Designing a minibinder against methylthioribulose-1-phosphate dehydratase

The target is methylthioribulose-1-phosphate dehydratase from Sphingomonadales, an enzyme of methionine salvage. The site spans two helical stretches and their neighbouring loops, mixing nonpolar patches with acidic side chains.

Target sequence: MDPMTASTLAEAKAQIIAAGRWLDGKGWAPATAGNYSMRLPDGRFAITVSGWHKGRLTDFGVMTVDAEGKSLDGKKPSAETALHMALYARFPQVNAVLHSHSPEAVGMSRAYRKATHYKLTGHEMLKVLPGFTTHDAVFALPIVDNSQDMADILTALEPAMLAESPPPAYLIRGHGLYGWGRDMAEAERVIEGVEWMIAAELAEARFRESMR

Starting binder, 71 residues: RKMTKKEIEKILKKMSKKELKAELKKIAKSGELKAYFKILSKKKKYTKKELFNVLLSYYLYRYNPSYRRYQ

Here is the predicted structure of the unmutated complex.
Amino acid sequence: MDPMTASTLAEAKAQIIAAGRWLDGKGWAPATAGNYSMRLPDGRFAITVSGWHKGRLTDFGVMTVDAEGKSLDGKKPSAETALHMALYARFPQVNAVLHSHSPEAVGMSRAYRKATHYKLTGHEMLKVLPGFTTHDAVFALPIVDNSQDMADILTALEPAMLAESPPPAYLIRGHGLYGWGRDMAEAERVIEGVEWMIAAELAEARFRESMR
Amino acid sequence: RKMTKKEIEKILKKMSKKELKAELKKIAKSGELKAYFKILSKKKKYTKKELFNVLLSYYLYRYNPSYRRYQ
């Protein structure tokens, strides 16, 4: 049994609350932005309630939805709930989904206005991502344009998700990063690894500019 | 039976935009990943290429075990 999967709603709530505190500690949960979810064994999903500061969640800030993203307890889920449900429906092995908001990822995605991918190569940190065992790998992080219609985002993602080894993360231009995993610990490593590598490349760019 | 990506692409390339859209509606109602494709089917405007990619994803998932794996 995977130690970071949740066997009860209470365990899922605890892990989601802890993830929110962790993300807030990194500066990746500004204001009411962000949304986190976990799969439950009974076919339901635990997800953050809309309108909460995600570093200050309590049990009341986490709700349940069905596989279609419909509320099961009368609370209002994130407008982006459909993005979570799409990942769970597509990938039965995924049990946790995280969405971070960082200035660095947003800035990079805006600087590359037309890019459909951002290639991360040569980083030791690649090894924290599932399916990557060496710094000599290439992770092509998908980038899709932002939209308030989740179907636009999912449709734009389809070419990247057709791979036999689909990426563990994607970036919404001007918005933020989605990362997921087989448990919460893996989802957290994906978010941290990708955000760290983007920040490292920004730092590299600053050094290169100072050397001109 | 199992189908390759090329076999599925060949079939989908023969379909019109109207036929592709109708197929998306069908799989959103009764397909194996209907919750996922129901979300996609709510998009108001599709290009033919977008519909092709969405249906290719469905049929790969449905008929090719390599595309059901994570990692």

The binder's third and fourth helices lie against the target around Leu154, Thr155, Glu158 and Leu162, while its C-terminal tail reaches target Phe91, Val94 and Glu164. All structures and binding changes here come from a computational model, not from measurement. Each variant carries one swap in the binder and is compared with the template, the best design so far.

We begin with p.Lys42Ile, in the third helix, where the lysine only grazes target Ala151. The modelled interface deteriorates. Isoleucine finds no lasting partner, and binder Ser57 loses its hydrogen bond to target Glu158, so the cost may be indirect.

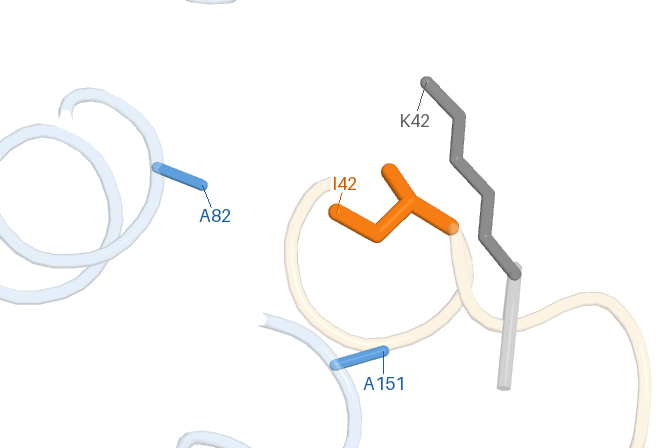
The p.Lys42Ile swap near target Ala82 and Ala151, with the old side chain gray, the new one orange and target residues blue. In every panel, a dashed line is a polar contact in that particular model; some don't hold up in repeat predictions, and the text doesn't count them.

In the fourth helix, p.Asn53Arg replaces a residue lightly touching target Glu158, Pro159 and Leu162. Predicted affinity is about the same. Arginine hydrogen-bonds to the backbone of target Thr155 and rests on Pro159, but binder Glu50 loses its Thr155 contact, perhaps cancelling the gain.

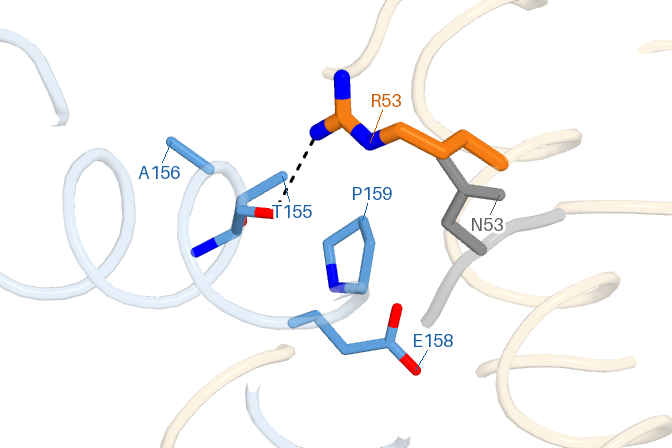
The p.Asn53Arg swap with target Thr155, Glu158 and Pro159.

The swap p.Ala35Ile enlarges a third-helix residue that has no stable contact. The modelled interface is no better or worse. Isoleucine does reach target Ala67 and Ala89, so added contact need not bring a benefit.

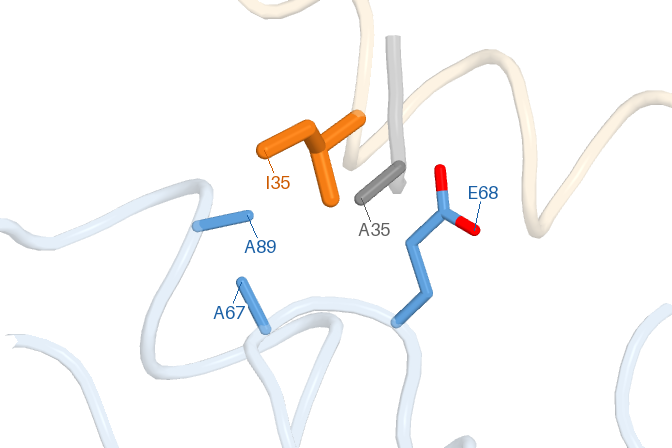
The p.Ala35Ile swap with target Ala67, Glu68 and Ala89.

Binder Lys38, on the same helix, forms a salt bridge with target Glu68, and p.Lys38Glu reverses its charge. This is predicted to impair binding. Two carboxylates now sit close together, probably replacing attraction with repulsion.

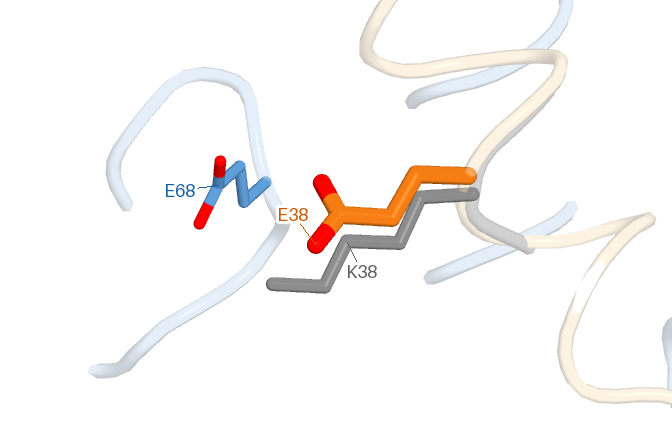
The p.Lys38Glu swap with target Glu68.

With p.Val54Ile, a fourth-helix residue lying against target Glu158 gains one carbon. The modelled interface improves, and this variant becomes the template. Isoleucine only skims target Thr155 and Glu158, while binder Ser66 gains a hydrogen bond to target Glu164. The local contacts do not explain the gain; the binder may settle a little differently.

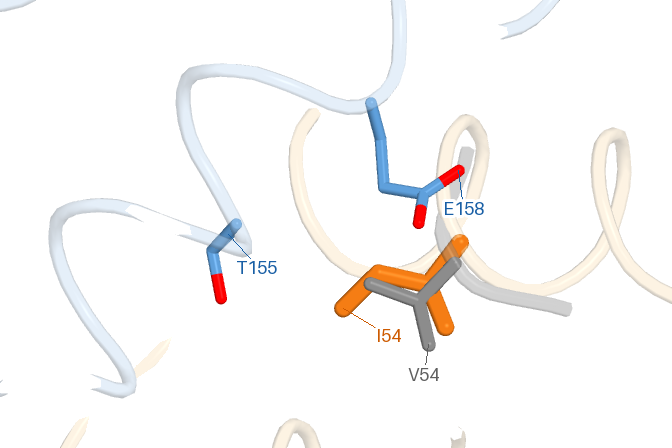
The p.Val54Ile swap with target Thr155 and Glu158.

Next, p.Leu33Arg alters a loop residue resting on target Arg90. Predicted affinity holds steady. The new arginine meets target Ala89 but approaches the like charge of Arg90, and these effects may offset each other.

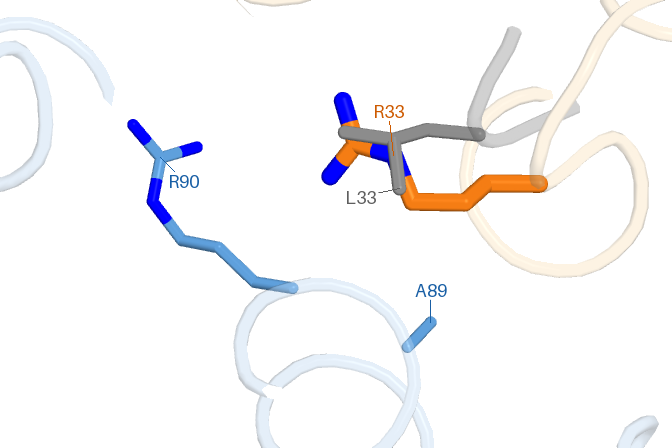
The p.Leu33Arg swap with target Ala89 and Arg90.

Binder Glu50 contacts target Thr155 from the fourth helix, and p.Glu50Gln removes its charge while keeping its size. The variant is less likely to bind, by the model. Glutamine still touches Thr155, which suggests that the carboxylate itself matters, although no charged partner appears on the target.

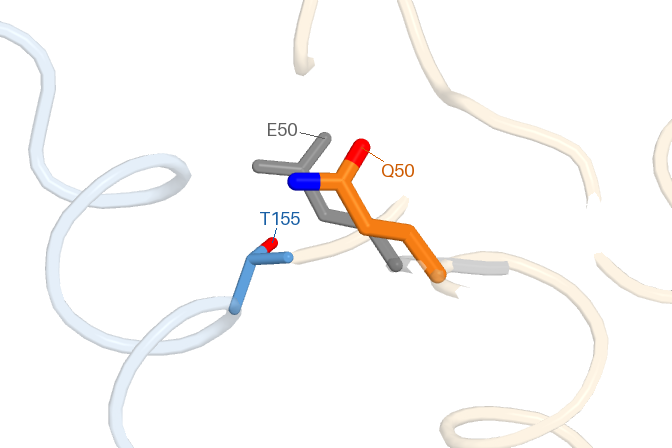
The p.Glu50Gln swap with target Thr155.

The swap p.Ile39Met changes a third-helix residue nestled against target Met85, Ala86 and Leu154. It is predicted to improve binding and is carried into the template. Methionine keeps Met85 and Ala86 but gives up Leu154. Its flexible, unbranched chain may fit this nonpolar patch with less strain.

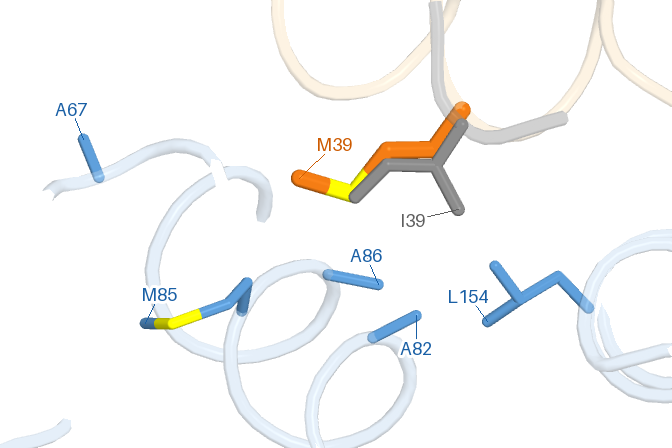
The p.Ile39Met swap with target Met85, Ala86 and Leu154.

In the tail, p.Ser66Phe puts a ring in place of a serine lying against target Glu164. Predicted affinity is far lower. Phenylalanine still touches Glu164, but binder Tyr36 loses its hydrogen bond to target Glu158. A bulky nonpolar group probably suits this acidic neighbour poorly and disturbs the wider fit.

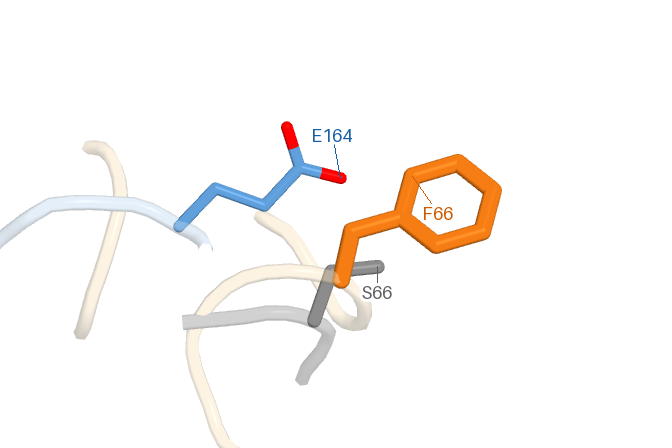
The p.Ser66Phe swap with target Glu164.

At the C-terminus, p.Gln71Arg replaces a residue that brushes target Gly131, Ser165 and Pro166. Predicted affinity is higher, and the template takes on this swap. Arginine lies along target Pro130 and Pro168 and forms a salt bridge with Glu186. Its length and charge plausibly anchor the end of the tail.

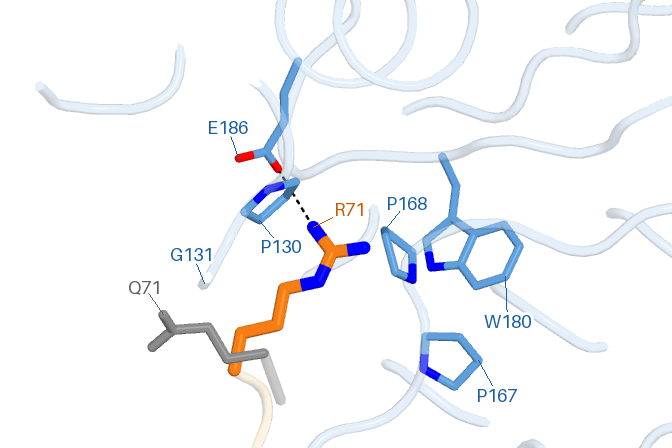
The p.Gln71Arg swap with target Pro130, Pro168 and Glu186.

Nearby, binder Arg69 hydrogen-bonds to the backbone of target Glu164, and p.Arg69Lys keeps its positive charge. The modelled interface is essentially unchanged. Lysine makes only faint contact with Glu164, so that hydrogen bond seems dispensable.

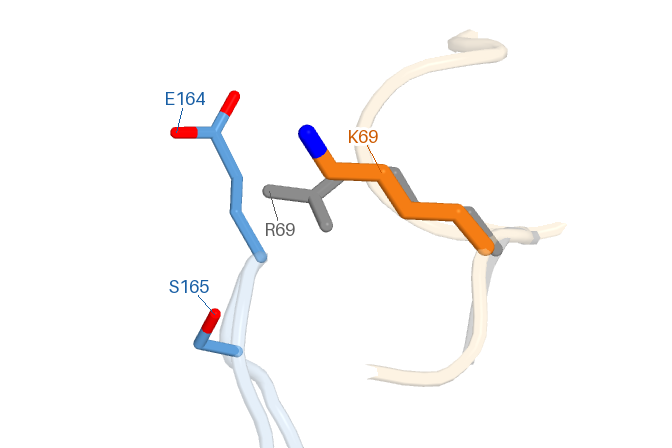
The p.Arg69Lys swap with target Glu164 and Ser165.

The swap p.Tyr46His shrinks a loop residue at the fringe of target Thr155. The variant is about as likely to bind, by the model. Histidine touches Thr155 just as lightly, consistent with a peripheral position.

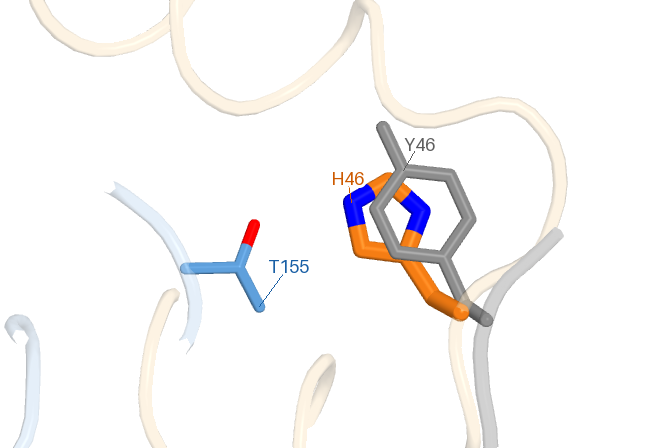
The p.Tyr46His swap with target Thr155.

Returning to binder Glu50, still against target Thr155, p.Glu50Leu makes the side chain nonpolar. This is predicted to impair binding severely. The model cannot place the binder reliably, so no new contacts can be read. Both glutamine and leucine remove the charge, which may help organize this lysine-rich binder, and leucine also gives up polarity.

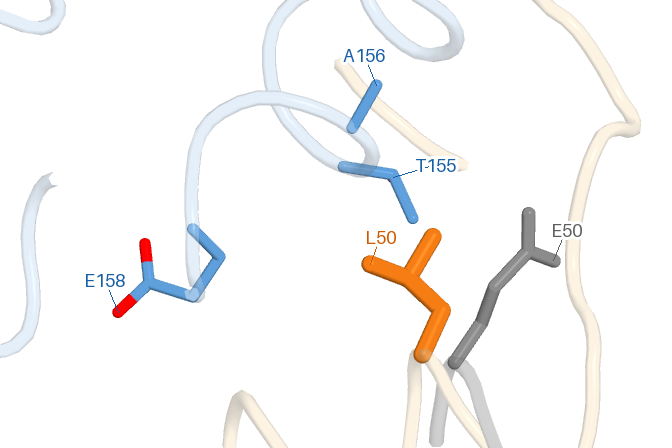
The p.Glu50Leu variant laid onto the template's pose, with target Thr155, Ala156 and Glu158.

In the first helix, p.Lys5Arg exchanges a residue with no persistent target contact. Predicted affinity stays level. Arginine just reaches target Leu162, apparently too lightly to matter.

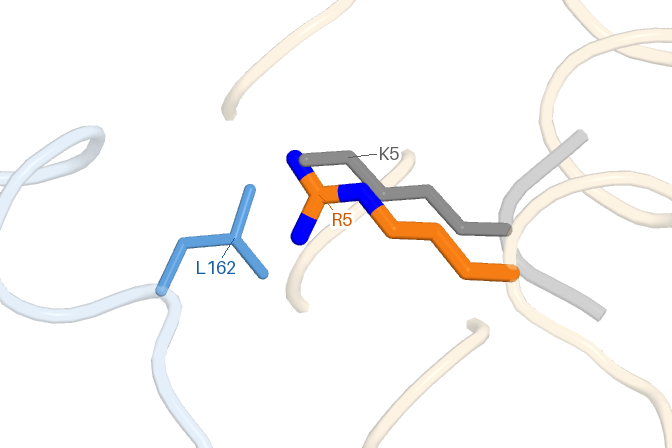
The p.Lys5Arg swap with target Leu162.

Binder Leu40 presses against target Leu154 and Glu158 from the third helix, and p.Leu40Phe makes it aromatic. The modelled interface deteriorates sharply. Phenylalanine keeps both partners, but the binder shifts and its Tyr36 loses hold of target Glu158. The ring is probably too bulky for this space.

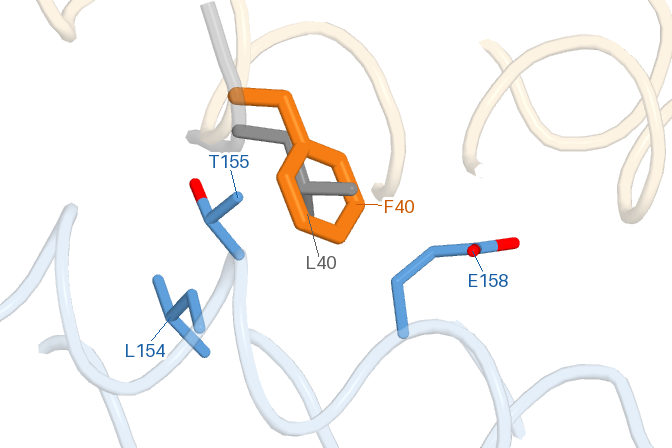
The p.Leu40Phe swap with target Leu154, Thr155 and Glu158.

The swap p.Tyr70Leu removes a tail ring that sits among target Phe91, Gln93, Val94 and Arg182. Predicted affinity is lower. Leucine retains only a glancing contact with Gln93, and presumably lacks the reach and flat face needed to cover this patch.

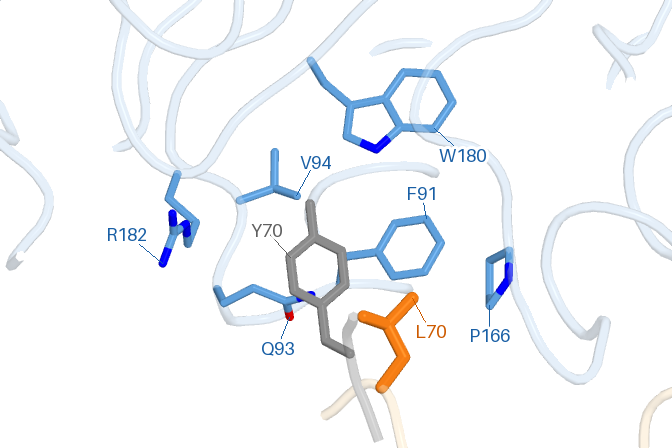
The p.Tyr70Leu swap with target Phe91, Gln93, Val94 and Arg182.

With p.Ile54Tyr, we revisit the isoleucine that skims target Thr155 and Glu158. The variant is much less likely to bind, by the model. Tyrosine hydrogen-bonds to Glu158 and meets target Leu162, but the binder moves and its Tyr36 loses both Glu158 and target Ala86. This position seems to have room for one carbon more than valine, but not for a ring.

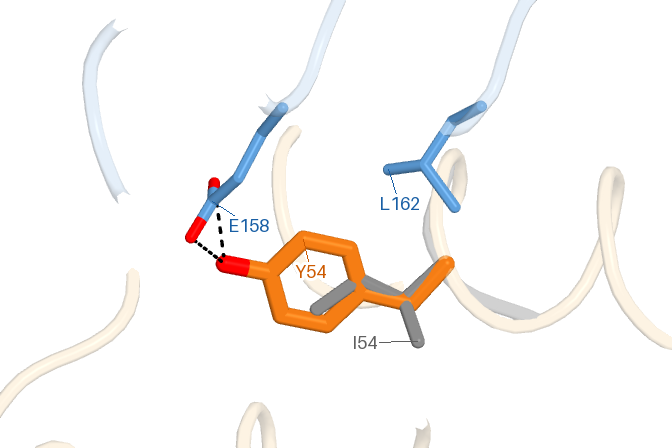
The p.Ile54Tyr swap with target Glu158 and Leu162, the old binder laid onto the new pose.

Binder Tyr67 lies across target Leu162, Ala163 and Glu164, and p.Tyr67Phe deletes its hydroxyl. The modelled interface deteriorates. Phenylalanine keeps Ala163 and Glu164 but leaves Leu162, and binder Tyr36 again parts from target Glu158. The hydroxyl may help position the ring, although it shows no hydrogen bond to the target.

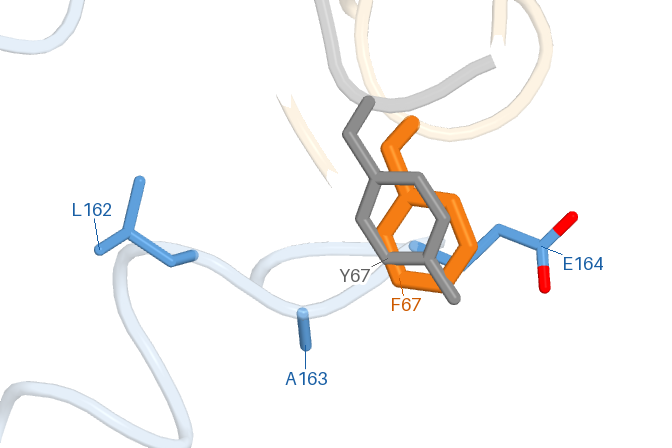
The p.Tyr67Phe swap with target Leu162, Ala163 and Glu164.

The best design combines p.Val54Ile, p.Ile39Met and p.Gln71Arg. Its predicted affinity is far higher than that of the starting binder, and its interface is modelled with confidence.

Final binder: RKMTKKEIEKILKKMSKKELKAELKKIAKSGELKAYFKMLSKKKKYTKKELFNILLSYYLYRYNPSYRRYR

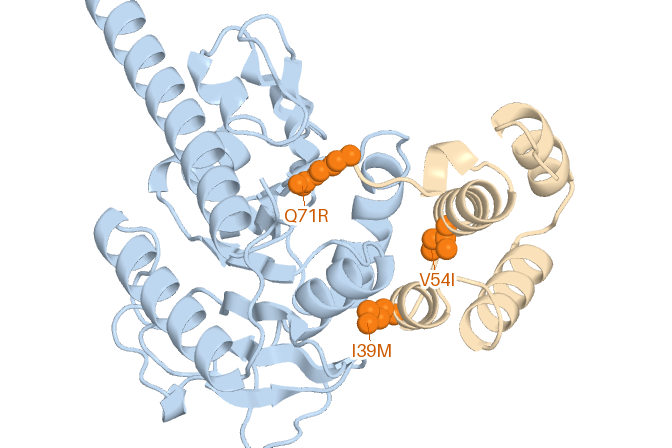
The final complex, with the target pale blue, the binder pale orange and the side chains that differ from the start as orange spheres.

The predictions favor a binder centred on target Glu158, with hydrogen bonds from binder Tyr36 and Ser57. Neither residue is swapped directly, but every variant that loses one of these bonds fares worse. Around them, the model prefers nonpolar side chains of moderate size: binder Met39 against target Met85 and Ala86, Leu40 against target Leu154, and isoleucine at binder position 54.

At the edges, the predictions favor positive charges facing target acids, with binder Lys38 paired to Glu68 and Arg71 to Glu186. They also favor glutamate at binder position 50, a small polar residue at 66, and tyrosines at 67 and 70 to cover the target loops. Binder positions 5, 33, 35, 46, 53 and 69 tolerate the swaps tried. The changes to avoid, by the model, are rings at binder positions 40, 54 and 66, an acid at 38, isoleucine for Lys42, and loss of the charge at 50.